# A nanobody against an iron-responsive transcriptional regulator

The binder covers a largely helical face of an iron-responsive transcriptional regulator, where a hydrophobic patch is bordered by charged side chains and loop backbone. The structures and outcomes described here are a model's predictions, plausible but untested by experiment.

Target sequence: MRLTKQTNYAVRMLMYCAANEGKLSRIPEIARAYGVSELFLFKILQPLNKAGLVETVRGRNGGVRLGKPAEKISLFDVVRVTEDSFAMAECFEDGAVECPLVDSCGLNSALRKALNAFFDVLAEYSIDDLVKARPQINFLLGIDTEMPKIAALPAA

Starting nanobody: EVQLVESGGGVVQPGGSLRLSCAASGFTFSNKAMYWYRQAAGIERELIASIDSDGTTNYVDSVKGRFTISRDNSENTMYLQMNSLRAEDTGLYYCAREQLQAVFYGRLSLEDYYYWGQGTLVTVSS

Numbering is sequential along each chain and follows no antibody scheme. Each step modifies the reference, meaning the best design so far, which at first is the starting nanobody.

## The CDR loops and the target's helices

The first step makes two CDR3 changes, G106E and Y115E. Gly106 has no steady contact, while Tyr115 lies against target Asp120 and hydrogen-bonds to it. The pair is predicted to weaken binding and is dropped. The model cannot place the variant reliably, but a glutamate facing Asp120 would plausibly replace a hydrogen bond with repulsion.

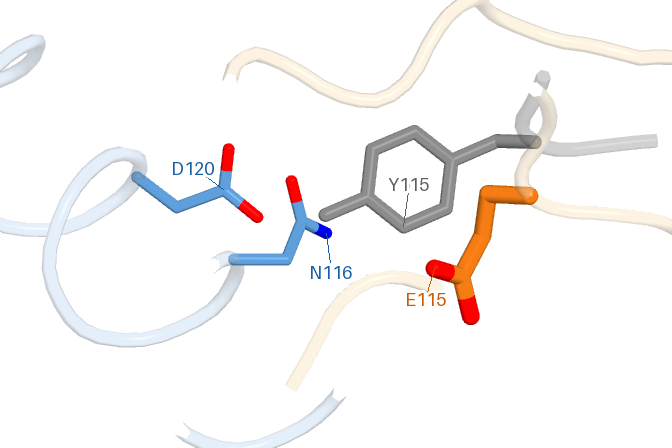
Y115E beside target Asn116 and Asp120, with the old side chain gray, the new one orange and target residues blue. Here and below, any dashes link polar atoms that lie close in one sampled model; the discussion ignores those that don't recur across predictions.

Next come N31R and K32Y in CDR1, with Q101S in CDR3. Asn31 and Lys32 have no lasting contacts; Gln101 touches target Arg112, Asn116 and Phe119, hydrogen-bonding to the first two. This variant is expected to be a stronger binder and becomes the reference. Arg31 bonds to the backbone of target Ala123 and Glu124, which Tyr32 grazes. Ser101 gives up Arg112 but adds a side-chain bond to Asn116 and fits against target Leu115 and Phe119. Longer reach in CDR1 and a closer fit in CDR3 may both contribute.

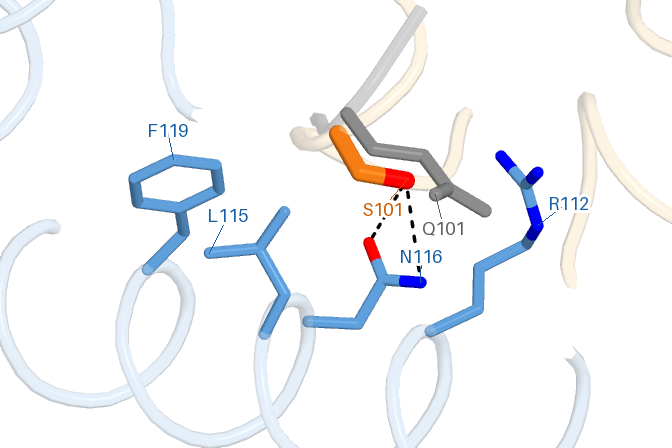
Q101S among target Arg112, Leu115, Asn116 and Phe119.

T28I replaces a CDR1 threonine hydrogen-bonded to target Glu124, and D54Y a CDR2 aspartate with no steady partner. Binding is predicted to strengthen, and both are kept. Ile28 rests on Glu124 and retains a backbone bond to it. Tyr54 lies along target Lys68 and Lys72, bonding to the Lys72 backbone and to Asp77. It probably helps by bringing CDR2 into the interface, although neither change is tested alone.

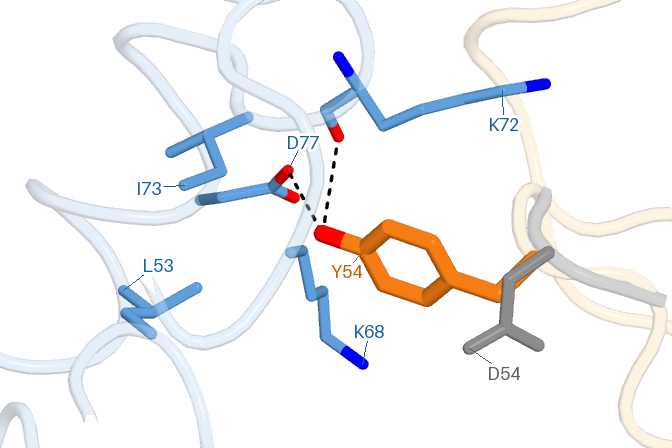
D54Y near target Lys68, Lys72 and Asp77, with the old binder laid onto the new pose.

## CDR3 and the middle of the site

Q99E and S109D add negative charge to CDR3. Gln99 hydrogen-bonds to target Asn116, and Ser109 makes no regular contact. By the model, the variant is much less likely to bind, so the reference stands. Glu99 keeps the bond and Asp109 finds no partner, while binder Arg31 and Tyr32 lose some contact. These shifts hardly explain so large a drop; the added charge may disturb the loop.

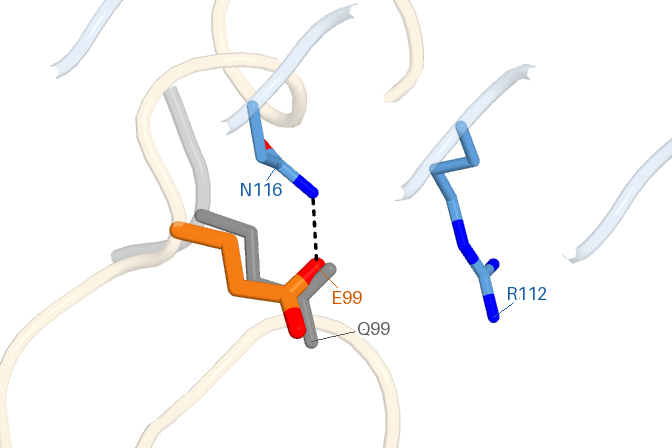
Q99E beside target Arg112 and Asn116.

The next step pairs Y32T with F104Y. Tyr32 bonds to target Asp120 and Glu124, while Phe104 sits in a pocket formed by target Phe76, Val79, Phe119 and the stretch from Glu83 to Phe86. A far weaker binder is expected, and the pair is discarded. No dependable pose emerges. The pocket may not accommodate an extra hydroxyl, and threonine may be too short to stand in for Tyr32.

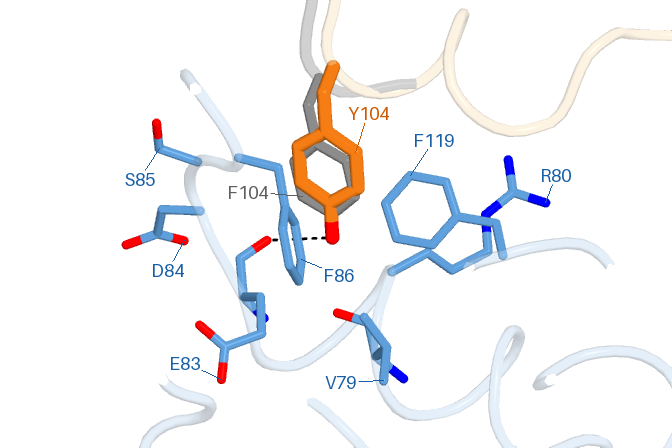
F104Y among target Val79, Glu83, Phe86 and Phe119.

Q99E returns, now with E98A and L110N. Binder Glu98 only brushes target Arg80, Gln99 bonds to target Asn116, and Leu110 has no steady contact. The combination is predicted to strengthen binding and becomes the reference. Glu99 holds Asn116 and adds a salt bridge to target Arg112, against which binder Tyr113 now settles. Unlike the pairing with S109D, this set preserves net charge and removes the neighbouring acid, which may let Glu99 make use of the arginine.

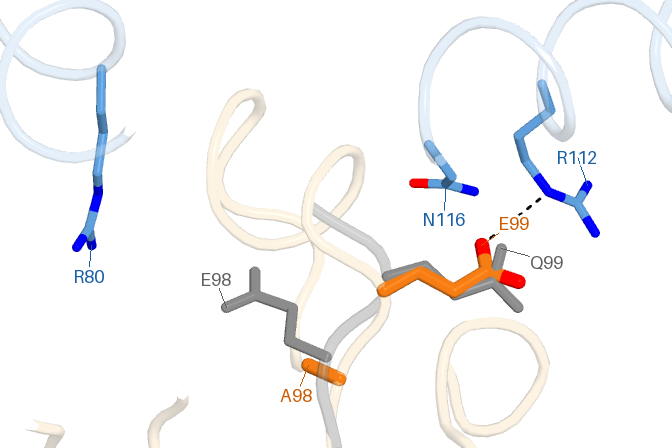
Q99E and E98A with target Arg80, Arg112 and Asn116.

R31N, Y54D and S101W span all three loops. Arg31 bonds to target backbone and pairs with Asp129, Tyr54 contacts target Lys68, Lys72 and Asp77, and Ser101 bonds to target Asn116. Predicted binding falls sharply, and none is kept. Asn31 retains only a bond to the target's Ala123 backbone, Asp54 makes just a salt bridge to Lys68, and Trp101 packs broadly without bonding to Asn116. The new contacts apparently cannot repay the lost hydrogen bonds.

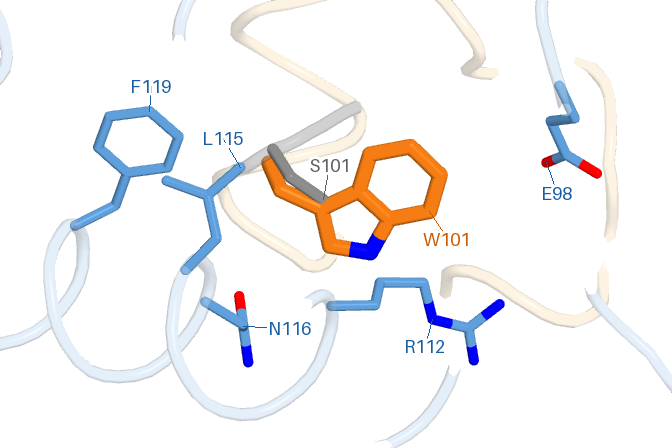
S101W against target Arg112, Leu115, Asn116 and Phe119.

## The aromatic pocket

Y32R and F104H alter the tyrosine bonded to target Asp120 and the phenylalanine in the pocket. The model makes binding much less likely, and the reference stays. With no trustworthy pose, the cause is uncertain, but histidine is smaller and more polar than phenylalanine and probably suits the pocket's hydrophobic walls poorly.

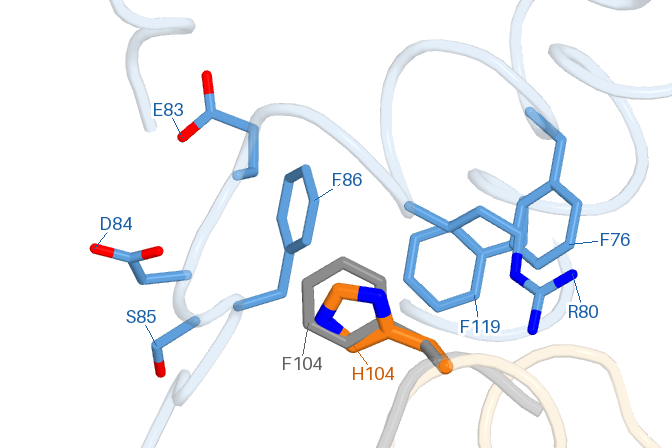
F104H among target Phe76, Glu83, Phe86 and Phe119.

E99W, F104Q and D112K follow. Glu99 pairs with target Arg112, Phe104 fills the pocket, and binder Asp112 lightly touches that same arginine. The set is expected to weaken binding greatly and is rejected. The model settles on no clear arrangement. Plausibly, glutamine cannot reproduce the ring's packing, while the other changes remove negative charge near Arg112 and bring in a positive one.

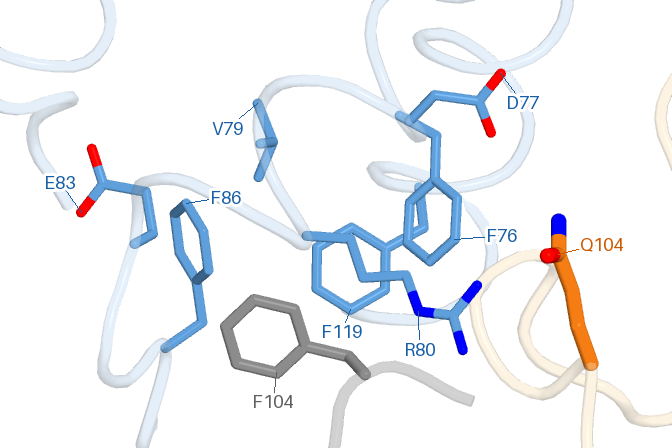
F104Q near target Phe76, Val79, Phe86 and Phe119, with the variant laid onto the earlier design's pose.

## The polar rim and the hydrophobic patch

I28T, R31N and E99Q restore starting residues. Ile28 rests on target Glu124; Arg31 reaches target Asp129 and the backbone of Glu71, Ala123 and Glu124; Glu99 pairs with target Arg112. The result is expected to be a weaker binder and is set aside. Thr28 bonds to Glu124, but Asn31 holds only Ala123 and Gln99 only target Asn116. Binder Tyr54 also lets go of target Asp77. The missing salt bridges are a likely cost.

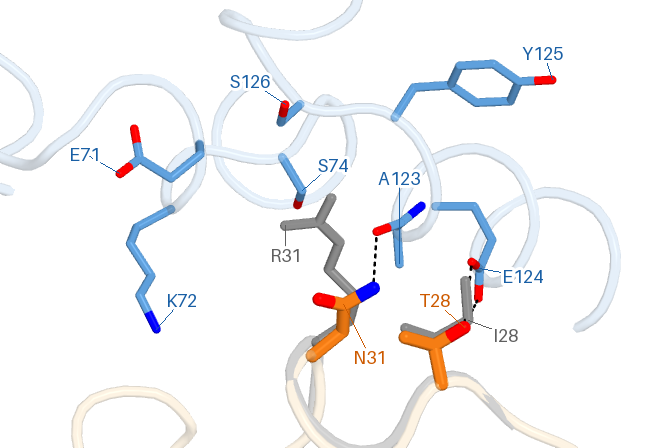
R31N and I28T near target Glu71, Ala123 and Glu124.

Another step combines Y32F, L100I and Y105Q. Tyr32 bonds to target Asp120, Leu100 lies against target Phe76 and Phe119, and Tyr105 bonds to the backbone of target Phe86 and Ala87. Binding is predicted to be far weaker, so nothing carries forward. No reliable pose is available. Both tyrosine hydroxyls are gone, and isoleucine branches closer to the backbone than leucine, so either bonding or fit could suffer.

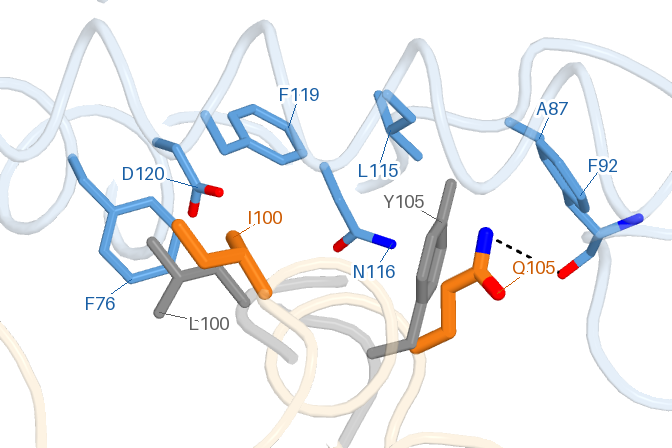
L100I and Y105Q with target Phe76, Ala87, Phe92 and Phe119.

Y32Q, Y54L and Y113G remove tyrosines that meet, respectively, target Asp120, the target patch around Lys72, and target Arg112. By the model this variant is less likely to bind, and it is not kept. Gln32 and Gly113 scarcely reach the target, and Leu54 touches Lys72 without hydrogen bonding. Binder Asp112 gains a salt bridge to Arg112, seemingly too little to make up for the tyrosines.

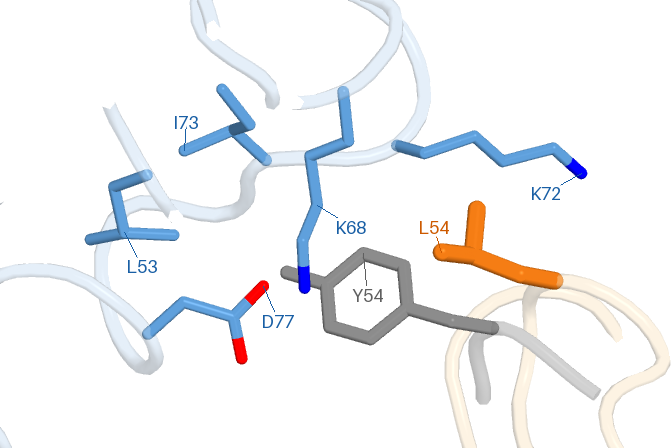
Y54L beside target Lys68, Lys72 and Asp77.

E99N, S101W and R107L all lie in CDR3. Glu99 pairs with target Arg112, Ser101 bonds to target Asn116, and Arg107 engages target Asp94 and the Phe92 backbone. Together they are predicted to weaken binding, leaving the reference in place. Asn99 merely touches Asn116, Trp101 again packs without hydrogen bonds, and Leu107 loses contact. Binder Tyr113 and Tyr115 gain hydrogen bonds, but the lost polar contacts probably matter more.

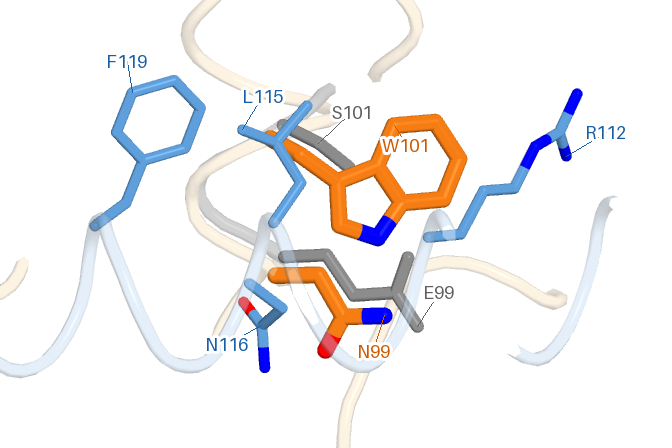
S101W and E99N among target Arg112, Leu115, Asn116 and Phe119.

Y32F appears again, alongside L100N and Y113R. Tyr32 bonds to target Asp120, Leu100 covers target Phe76 and Phe119, and Tyr113 leans on target Arg112. The expected result is a much weaker binder, which is dropped. Its placement is uncertain, but asparagine would put a polar amide on hydrophobic rings, and Arg113 would face a like charge.

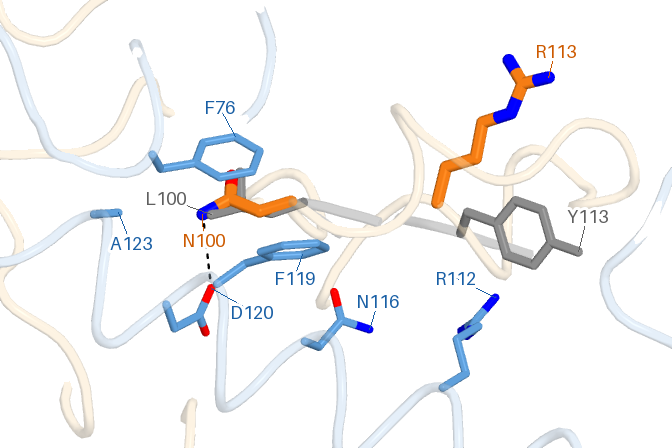
L100N and Y113R near target Phe76, Arg112 and Phe119.

## CDR2 and the target's lysines

Y54D and R107L act on separate edges of the site. Tyr54 contacts target Lys68, Lys72 and Asp77, and Arg107 holds target Phe92 and Asp94. Modelled binding weakens, and neither change is retained. Asp54 forms a salt bridge with Lys68, while Leu107 has no steady partner. That new charge pair appears insufficient to replace what the tyrosine and arginine provide together.

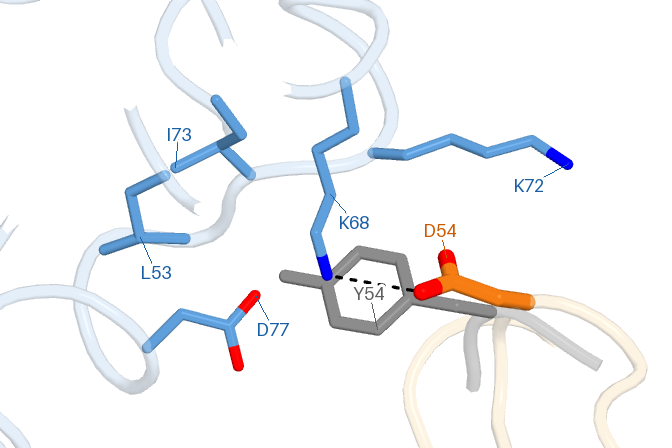
Y54D beside target Lys68, Lys72 and Asp77.

I28L and Y54R replace the isoleucine on target Glu124 and the tyrosine lying along the target's lysines. The variant is less likely to bind, by the model, and the reference holds. Leu28 packs much as Ile28 does, whereas Arg54 loses the tyrosine's contacts and brings positive charge close to target Lys68. That makes Y54R the likelier cause.

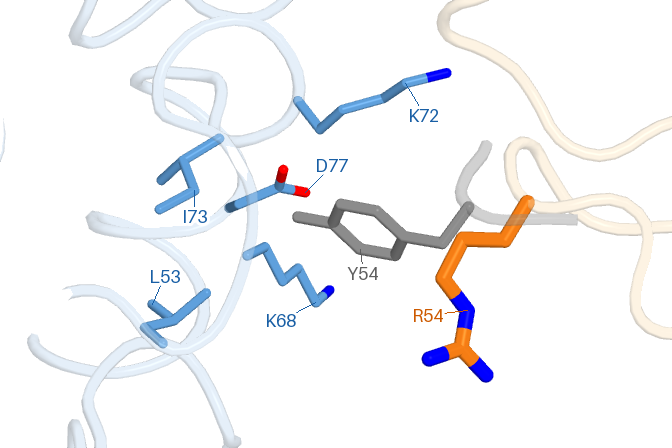
Y54R near target Leu53, Lys68, Lys72 and Asp77.

## Around the target's phenylalanines

F104V, Y105T and Y113K replace aromatic residues in CDR3. Phe104 occupies the pocket, Tyr105 bonds to the backbone of target Phe86 and Ala87, and Tyr113 rests on target Arg112. A large loss of binding is predicted, and the set is discarded. Val104 still touches target Phe76, Phe86 and Phe119 but misses the rest of the pocket. Thr105 makes no steady contact, and Lys113 sits near the positive Arg112. An underfilled pocket, lost bonds and repulsion may all contribute.

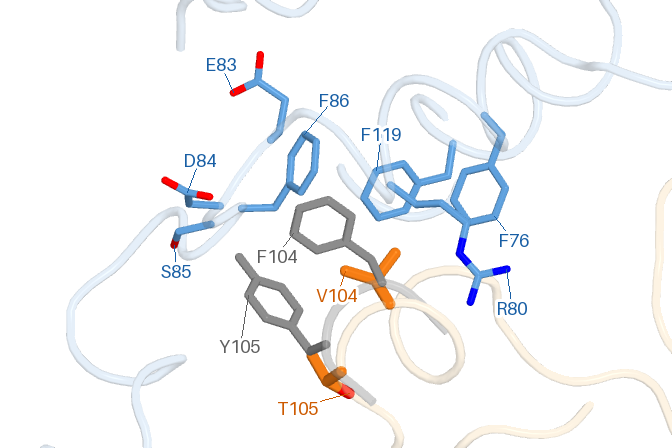
F104V and Y105T among target Phe76, Arg80, Phe86 and Phe119.

R31K, Y54D and L100Y alter the arginine paired with target Asp129, the tyrosine on target Lys68 and Lys72, and the leucine on target Phe76 and Phe119. This design is expected to bind far more weakly and is not adopted. The model offers no convincing pose. Tyrosine may be too bulky for the leucine's place, and lysine may not reproduce arginine's spread of hydrogen bonds, on top of the loss of Tyr54.

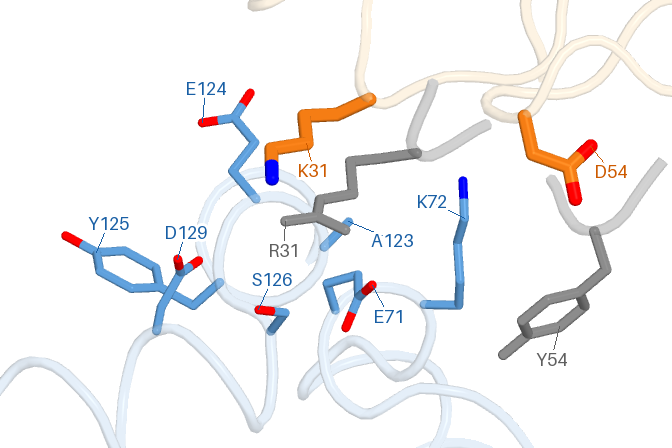
R31K and Y54D with target Glu71, Lys72, Glu124 and Asp129.

## The whole interface

The best design is the reference established by E98A, Q99E and L110N, which also carries T28I, N31R, K32Y, D54Y and Q101S. It is predicted to bind far more strongly than the starting nanobody, with moderate confidence in the modelled interface.

Final nanobody: EVQLVESGGGVVQPGGSLRLSCAASGFIFSRYAMYWYRQAAGIERELIASIDSYGTTNYVDSVKGRFTISRDNSENTMYLQMNSLRAEDTGLYYCARAELSAVFYGRLSNEDYYYWGQGTLVTVSS

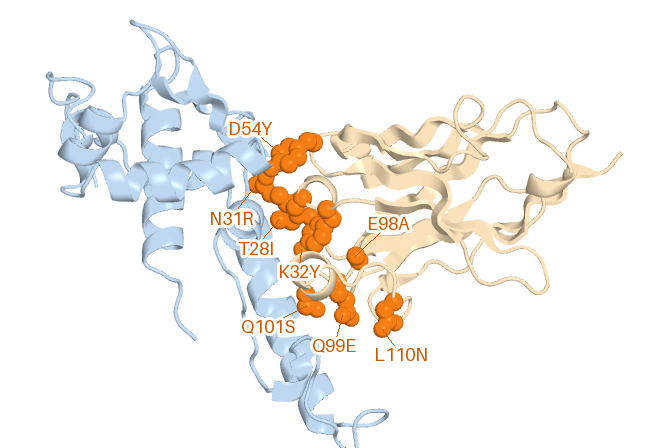
The final complex, with the target pale blue, the binder pale orange and side chains that differ from the start as orange spheres.

The predictions favor a hydrophobic CDR3 core, with binder Phe104 filling the pocket and Leu100 and Val103 against target Phe76. Beside it, they favor a small hydrogen-bonding residue at binder position 101 for target Asn116, and an acid at 99 for target Arg112, in the company of Ala98 and Asn110. Binder Tyr105 and Arg107 hold target backbone, with the arginine also reaching Asp94, and binder Tyr113 covers target Arg112.

At the rim, the preferred side chains are long enough to reach the target and able to hydrogen-bond: Arg31 for target Asp129 and nearby backbone, Tyr32 and Arg97 for target Asp120, and Tyr54 for the target's lysines and Asp77. Binder Ile28 adds packing on target Glu124.

The predictions argue against like charges facing target Lys68, Arg112 or Asp120, extra net negative charge in CDR3, and tryptophan at binder position 101. Above all, they favor keeping Leu100 and Phe104, since every variant that alters either is expected to bind much more weakly. Because changes always come in groups, the preference at any single position remains an inference.